The target is a PE-PPE domain-containing protein from Mycolicibacterium. The site on it spans several strands and their neighboring loops, plus a small piece of helix, and mixes hydrophobic side chains with charged and polar groups.

Target sequence: MVSTVLTLGGLNYGIADRVGKAMSGYASKADRVIVKYPQSASPKSIPAGVEALDLALRSALSNASGPIDVVAHSQGAEVVSEWLEQHARRPDAAPADRLRFILLGNPRRRFGGTGTRGLDGKPLRRTPDDTQYTVLDIARAYDGWCNGDGWPAEKLTMVKKARLLGGRFIDHLDYSDVNINTAQVRSRVGNTTYLVAP

Starting nanobody sequence: EVQLVESGGGLVQPGGSLTLSCAASGFTVEVFHMAWYRQAPGKKRELVAGIYNNGSTKYMDSVKGRFTISRDNAKNSVYLQMNSLRAEDTAVYYCARGPHSNFSAKNASHWGQGTLVTVSS

Backbone model:
């Protein structure tokens, strides 16, 4: 059983522990390490998160010989995306068999989320899916922050479009019932698996 | 409910072959790392072969070139093809959902009931 789980929450200034409730409390039932960062709309929030994540990973790797999960929701998944971009290819990168990343409601999701834009309306740099690390990128079906273009055109009705927009405020904020065992695989690229859950 | 059911064990002569099957239910095998372990009487359970979710494989040294782990995502199943069997391969073989990164037996999350393989003249 994984003994250490690092968590990164989304944009909420640290007020609500949504990532701690995700996947039926997966991280809260483990030896959890909360990666603290601003979780704000400031352009400094994500860079600060990358630094905090890197320090927490180095500490966890030195304190344990076993595998480490990183569970990240929303803006937290953007932090992981930037960490992967900056650190995965470094000569001192942790071995591939030490880390797994689980991304929930990832606005930078490549599969099904390519149309998602940042708060400033600009395109988002997408999560790398060509690294050595195992990545599970899980979107709720109607989370319009990460899965808005994952619907075939012939199945995308006005009702579903409205549901996706509403899902940005409802489904996106609640990953508590997501079940990693039953989430549906939609695509695999390299070591990244793209999953959808109701 | 996550379940793993092994089959295919039996008695075989040295030099023979067997195929073990592991039928999984309650989860999608391609999302997880899967592995075969074995336990001979009085011995610790040891990794035989693992398959990572990306499809790459790992083998213990004594079975390299003789055993092949494979996965059939459509049947949600994992297989162990065992060739050139030796008496020291005699053990109960277990299918397991391995840990998310390495294949230490103590970190496996779910186990099958085991299937006995006996290699004897």
């Amino acid at each position: 059983m994984v003994s250490t789980v690092l968590t990164l929450g989304g944009l909420n200034y640290g007020i609500a522990d949504r990532v701690g409730k995700a996947m039926s409390g997966y991280a809260s039932k483990a030896d959890r390490v909360i990666v603290k960062y601003p979780q704000s709309a400031s352009p400094k929030s994500i860079p600060a998160g990358v630094e905090a994540l890197d320090l927490a990973l180095r500490s966890a790797l030195s304190n344990a010989s076993g595998p480490i999960d990183v569970v990240a929701h929303s803006q937290g998944a953007e932090v992981v995306s930037e960490w992967l971009e900056q650190h995965a290819r470094r000569p001192d990168a942790a071995p591939a068999d030490r880390l797994r990343f689980i991304l929930l409601g990832n606005p930078r999701r490549r599969f099904g989320g390519t149309g998602t834009r940042g708060l400033d309306g600009k395109p988002l740099r997408r999560t790398p899916d060509d690294t050595q690390y195992t990545v599970l990128d899980i979107a709720r079906a109607y989370d319009g922050w990460c899965n808005g273009d994952g619907w075939p055109a012939e199945k995308l009705t006005m009702v579903k479009k409205a549901r996706l927009l509403g899902g940005r405020f409802i489904d996106h904020l609640d990953y508590s019932d997501v079940n990693i065992n039953t989430a549906q695989v939609r695509s695999r690229v390299g070591n990244t698996t793209y999953l959808v859950a109701p | 409910e996550v379940q793993l059911v092994e089959s295919g064990g039996g008695l075989v002569q040295p030099g023979g072959s067997l195929t073990l099957s592991c039928a999984a239910s309650g989860f999608t095998v391609e999302v997880f790392h899967m592995a075969w372990y074995r336990q001979a009487p009085g011995k610790k359970r040891e990794l035989v072969a693992g398959i990572y979710n990306n499809g790459s494989t790992k083998y213990m040294d004594s079975v390299k070139g003789r055993f092949t782990i494979s996965r059939d995502n459509a049947k949600n199943s994992v297989y162990l093809q065992m060739n050139s069997l030796r008496a020291e391969d005699t053990a109960v073989y277990y299918c397991a959902r391995g840990p998310h990164s390495n294949f230490s037996a103590k970190n496996a999350s779910h186990w099958g009931q085991g299937t006995l393989v006996t290699v004897s003249s």

All structures here are computed, and every verdict on binding is a prediction drawn from them, not a measurement. Numbering runs sequentially along each chain and follows no antibody scheme.

At the start, the nanobody's CDR1 loop rests Phe27, Glu30, Val31 and Phe32 against the target. CDR2 supplies hydrogen bonds from Asn53 and Asn54, and CDR3 engages through Arg97, His100 and Ser101. Each variant is compared with the parent sequence, meaning the best design up to that point.

## Variant 1: N54D

N54D is predicted to bind far worse. In the parent sequence, CDR2's Asn54 lies against target Asn191 and hydrogen-bonds to it, whereas the variant has no reliable placement. Aspartate keeps the shape but swaps a hydrogen-bond donor for a negative charge, which may not suit this partner.

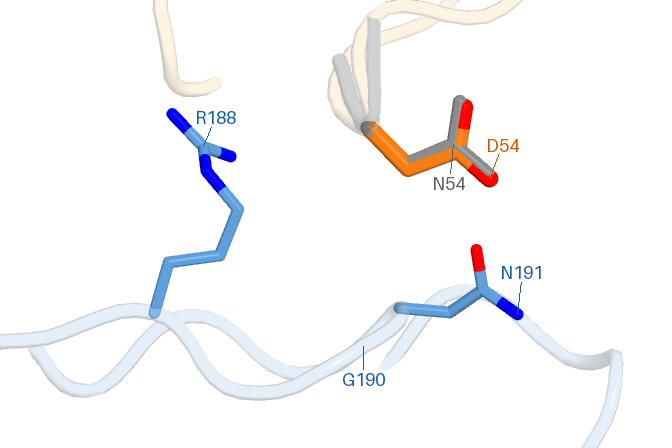
N54D overlaid on the parent's pose, with the old side chain in gray, the new one in orange and target Arg188, Gly190 and Asn191 in blue. Throughout, dashed lines are the polar contacts of just the one model drawn; some don't hold up in repeat predictions, and the text doesn't count them.

## Variant 2: T28N

With T28N, computed binding goes up. Thr28 in CDR1 only grazes target Asn181, Ala183 and Val185, while Asn28 hydrogen-bonds to the Ala183 backbone, probably thanks to its longer reach. The gain comes even though binder Glu30 loses its salt bridge to target Arg188 and binder Asn54 its packing against target Asn191. T28N is carried forward.

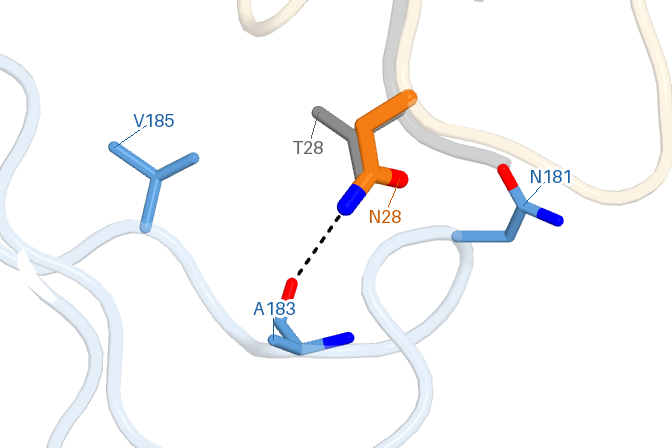
T28N beside target Asn181, Ala183 and Val185.

## Variant 3: K106G

K106G underperforms in silico. CDR3's Lys106 brushes target Met1 and Ser65, and glycine keeps only the faint Met1 contact, while binder His100 gains packing against target Leu99. These contacts do not explain the decline. The parent sequence is unchanged.

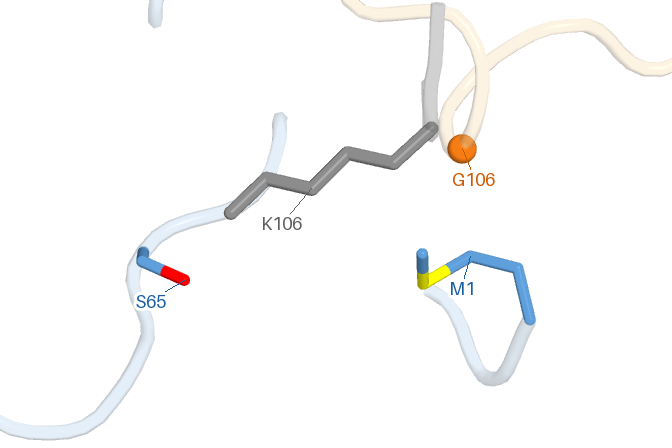
K106G near target Met1 and Ser65.

## Variant 4: F32W/K106V

The predicted effect of F32W/K106V is strongly negative, and no dependable pose emerges. Binder Phe32 normally sits against target Ile180, where tryptophan may be too bulky. Valine also replaces the lightly engaged Lys106 and could distort CDR3, so neither mutation can be blamed alone.

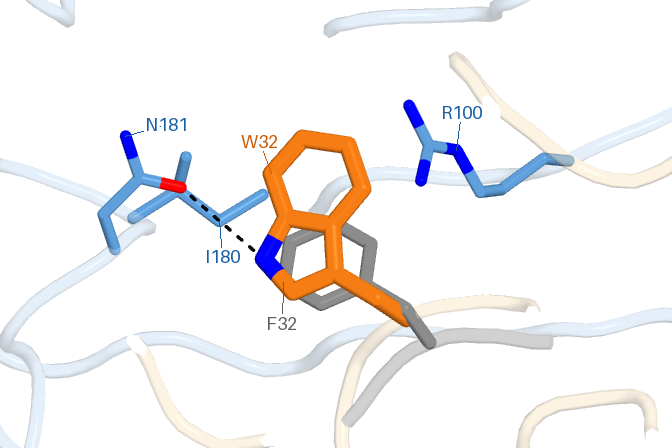
F32W with target Arg100, Ile180 and Asn181.

## Variant 5: N53D/K106F

Computed binding drops sharply with N53D/K106F. Binder Asn53 makes a backbone hydrogen bond with target Arg188 in the parent sequence, but the variant's position on the target is uncertain. Either the new charge in CDR2 or the aromatic ring at CDR3's edge could be responsible.

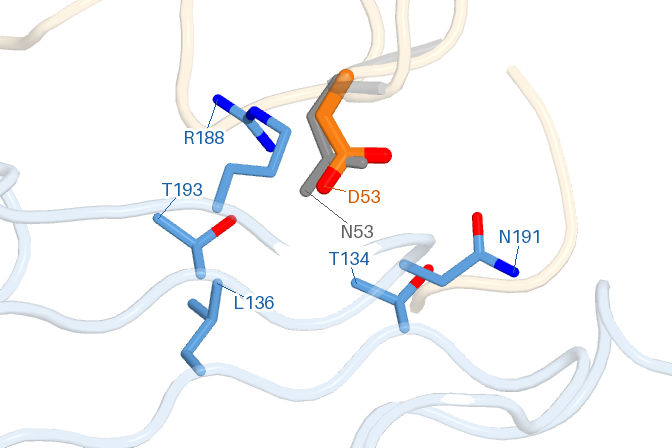
N53D overlaid on the parent's pose, among target Thr134, Leu136, Arg188, Asn191 and Thr193.

## Variant 6: G26T/N53D

G26T/N53D is predicted to bind much worse, again without a trustworthy pose. Binder Gly26 only skims target Asn181, though threonine could restrict the CDR1 backbone. N53D is the shared suspect in this pair and the previous one, despite the nearby positive charge of target Arg188, but neither variant isolates it.

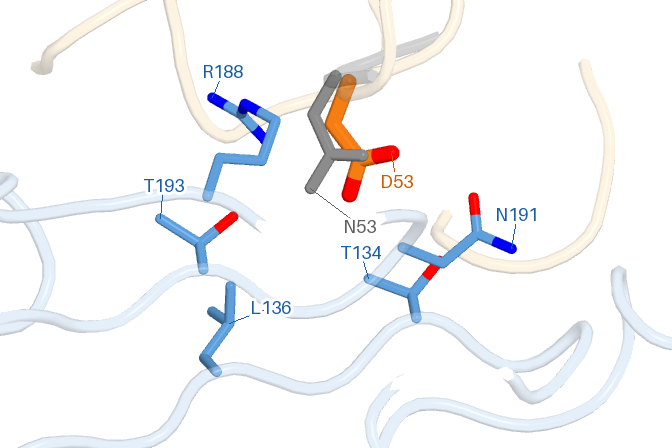
N53D placed on the parent's pose, with target Leu136, Arg188, Asn191 and Thr193 nearby.

## Variant 7: V31M

V31M underperforms by a wide margin in silico. CDR1's Val31 nestles against target Leu136 and Leu195, and with methionine the nanobody cannot be placed with confidence. Both side chains are hydrophobic, so this patch seems to need valine's compact shape too.

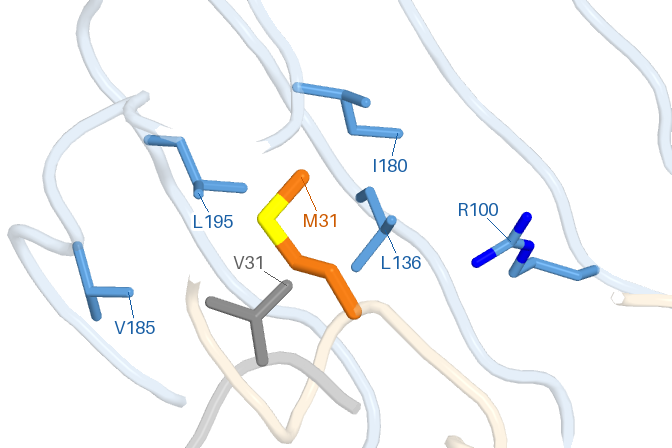
V31M facing target Leu136, Ile180, Val185 and Leu195.

## Variant 8: S101A/N107F

S101A/N107F is predicted to bind better. In CDR3, Ala101 leans on target Asp97 just as serine does. Binder Asn107 hardly reaches target Gly66 and Pro67, whereas Phe107 packs against both. Glycine and proline offer good surfaces for an aromatic ring, a plausible source of the gain, although the mutations are not tested separately. Both join the parent sequence.

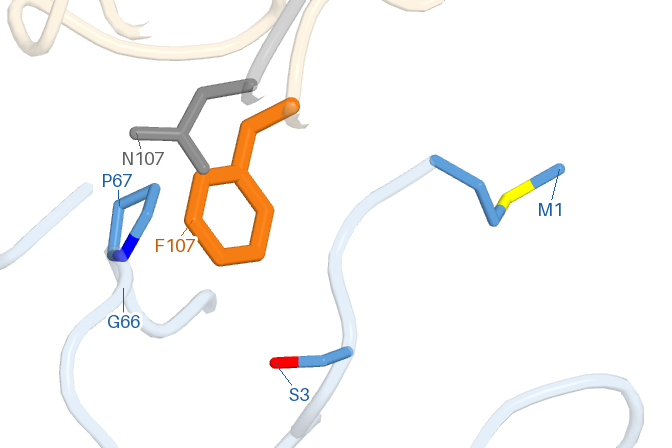
N107F with target Met1, Ser3, Gly66 and Pro67.

## Variant 9: F107I

F107I sends computed binding down. The binder's isoleucine keeps target Pro67 and picks up Met1, but gives up Gly66. A branched side chain probably covers this loop less well than a flat ring, and Phe107 stays.

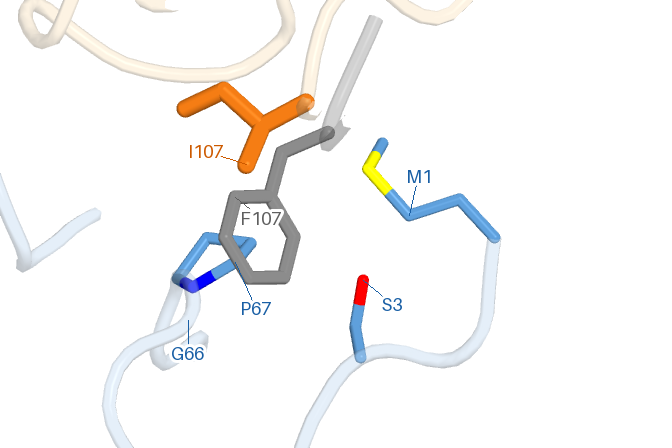
F107I beside target Met1, Ser3, Gly66 and Pro67.

## Variant 10: F32V/N102I

For F32V/N102I, the predicted effect is large and negative. In the parent sequence, binder Phe32 contacts target Ile180, while binder Asn102 lies against target Pro67 and Asp97 and hydrogen-bonds to the latter. Neither replacement holds a steady contact: valine is probably too short, and isoleucine has no polar side-chain group. Binder His100 also loses packing against target Asp69, and a new contact between binder Asn54 and target Gly190 evidently does not compensate.

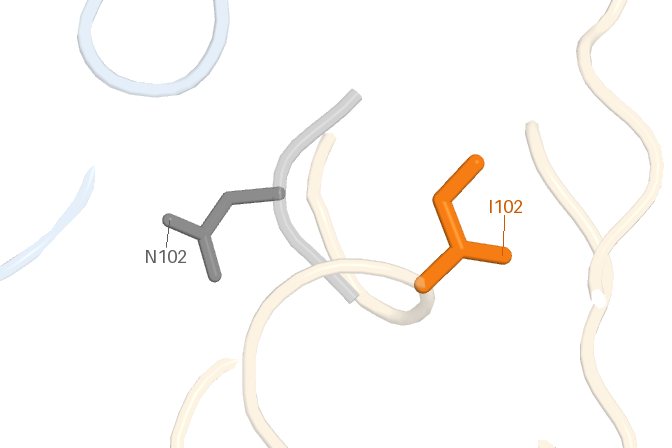
N102I with the parent overlaid on the variant's pose and no target residue near enough to draw.

## Variant 11: H100D

H100D is predicted to bind far worse. CDR3's His100 fits against target Pro67, Asp69 and Arg100 and hydrogen-bonds to Asp69. The variant finds no convincing pose, plausibly because aspartate would bring a negative charge up to that same acidic partner.

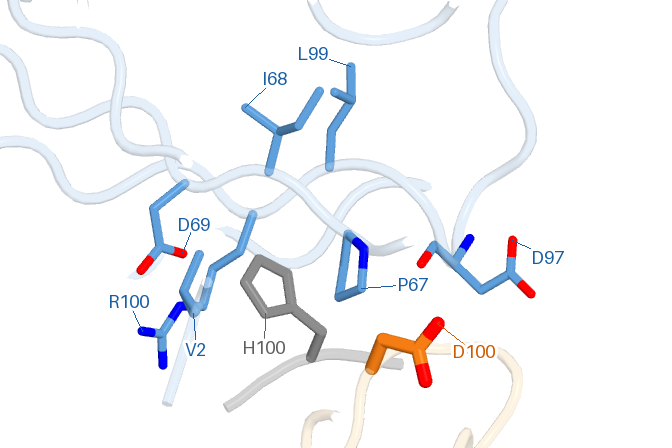
H100D overlaid on the parent's pose, near target Pro67, Ile68, Asp69, Asp97 and Arg100.

## Variant 12: H100I

With H100I, computed binding goes down. Binder Ile100 retains target Pro67 but loses the Asp69 hydrogen bond and the packing against target Asp69 and Arg100. The penalty is milder than with aspartate, suggesting that a nonpolar residue forfeits useful contacts while an acid adds repulsion. His100 remains.

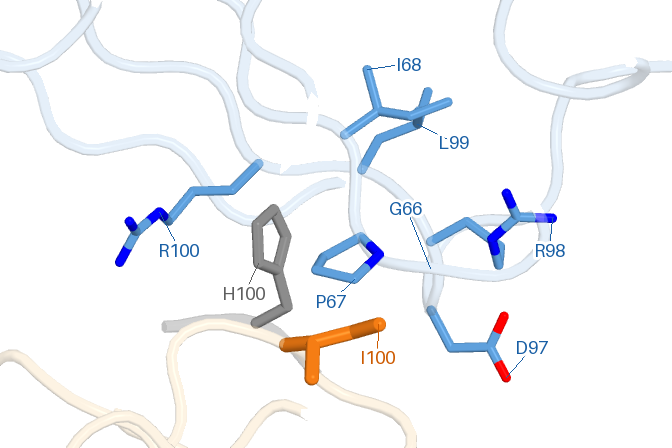
H100I with target Pro67, Ile68, Leu99 and Arg100.

## Variant 13: A105P/F107Y

A105P/F107Y outperforms the parent sequence in silico. Binder Tyr107 keeps the ring contacts with target Gly66 and Pro67 and adds Met1. Binder position 105 has no lasting target contact before or after, though proline might stiffen CDR3 in a useful shape. Their contributions cannot be separated, and both are kept.

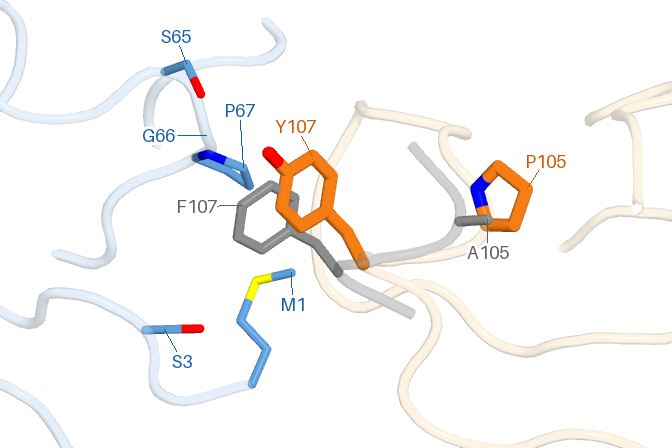
A105P/F107Y with target Met1, Ser65, Gly66 and Pro67.

## Variant 14: K106G

In this parent sequence, the predicted effect of K106G is positive. Lysine and glycine alike only graze target Met1, so the contact changes lie elsewhere. Binder His100 gains a hydrogen bond to the backbone of target Ile68 and packing against target Leu99 and Arg100. Meanwhile, binder Pro99 loses a backbone hydrogen bond to target Arg100, and binder Ala101 leaves target Asp97.

The same mutation underperforms in variant 3, before Ala101, Pro105 and Tyr107 are present. Glycine's flexibility may help only with these neighbors, by letting the loop settle around His100. This time it is carried forward.

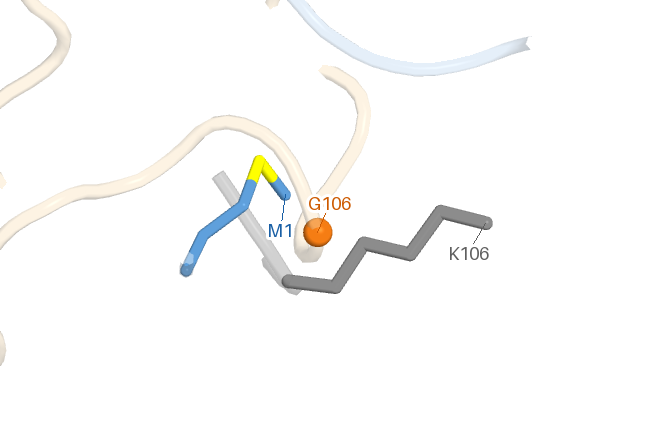
K106G near target Met1.

## Variant 15: N53Q/N102Y

Computed binding falls steeply with N53Q/N102Y. Binder Gln53 keeps the backbone hydrogen bond with target Arg188 and adds a bond to Thr193. Binder Tyr102 abandons target Asp97 for Gly66, Pro67 and a hydrogen bond to the Ser65 backbone. The binder's Glu30 salt bridge and Pro99 backbone bond also return.

However, binder His100, while gaining packing against target Asp69, loses its hold on target Ile68, Leu99 and Arg100. The CDR3 losses may outweigh all the additions, though either mutation could be at fault. Neither is kept.

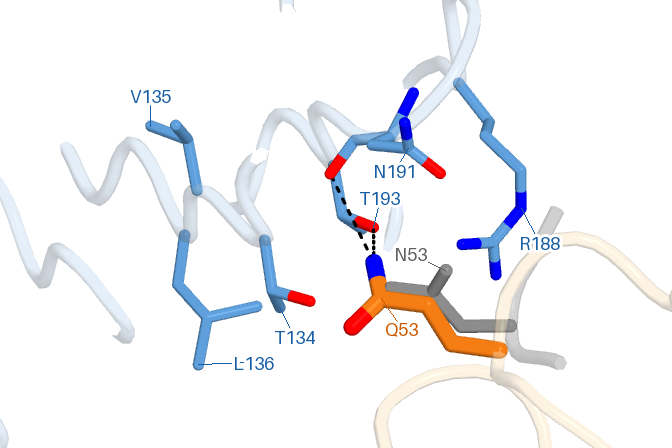
N53Q among target Thr134, Leu136, Arg188, Asn191 and Thr193.

## Variant 16: Y107E

Y107E underperforms heavily in silico. In the parent sequence, Tyr107 now covers target Gly66, Pro67 and Arg98 and hydrogen-bonds to the Ser65 backbone. Glutamate retains only Pro67. Binder Asn102 also loses its hydrogen bond to target Asp97, although binder Ala101 regains contact there. As with isoleucine, losing the ring seems costly, and the charge may add to the penalty.

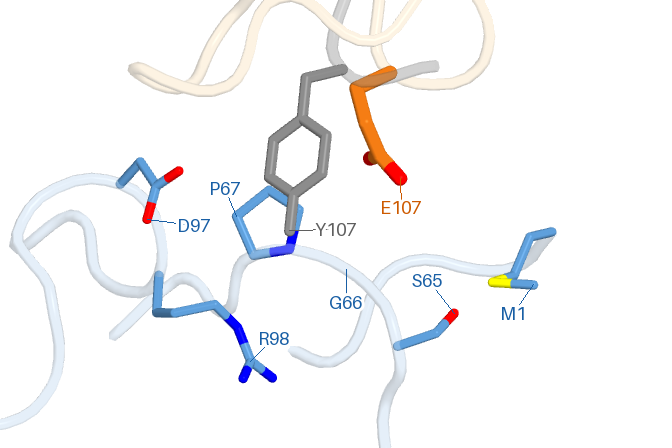
Y107E with target Ser65, Gly66, Pro67, Asp97 and Arg98.

## What this target wants from a binder

The best design overall is variant 14, which carries T28N/S101A/A105P/K106G/N107Y. It is predicted to bind far better than the start, with a confidently modeled interface.

Final sequence: EVQLVESGGGLVQPGGSLTLSCAASGFNVEVFHMAWYRQAPGKKRELVAGIYNNGSTKYMDSVKGRFTISRDNAKNSVYLQMNSLRAEDTAVYYCARGPHANFSPGYASHWGQGTLVTVSS

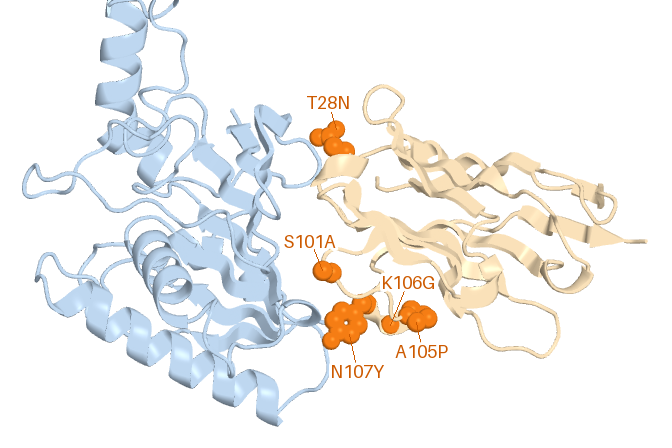
The whole final complex, with the target in pale blue, the binder in pale orange and side chains that differ from the start as orange spheres.

In CDR3, the predictions favor histidine at 100, where a polar ring can both pack and hydrogen-bond with target Asp69 and the Ile68 backbone. They favor an aromatic ring at 107, lying over target Gly66 and Pro67. The best design also keeps binder Asn102 bonded to target Asp97, while glycine at binder position 106 helps only in the remodeled loop.

In CDR1 and CDR2, the predictions favor asparagine at 28 to reach the target's Ala183 backbone, compact valine at 31 against target Leu136 and Leu195, and a neutral amide at 54 for target Asn191. Retaining binder Phe32 and Asn53 also looks prudent, though that evidence comes only from paired mutations.

The predictions argue against acidic side chains at binder positions 54, 100 and 107, and probably 53. They also disfavor isoleucine in place of the rings at 100 and 107, and the longer methionine at 31. Extra contacts appear to be worth little when they come at the expense of the anchors in CDR3.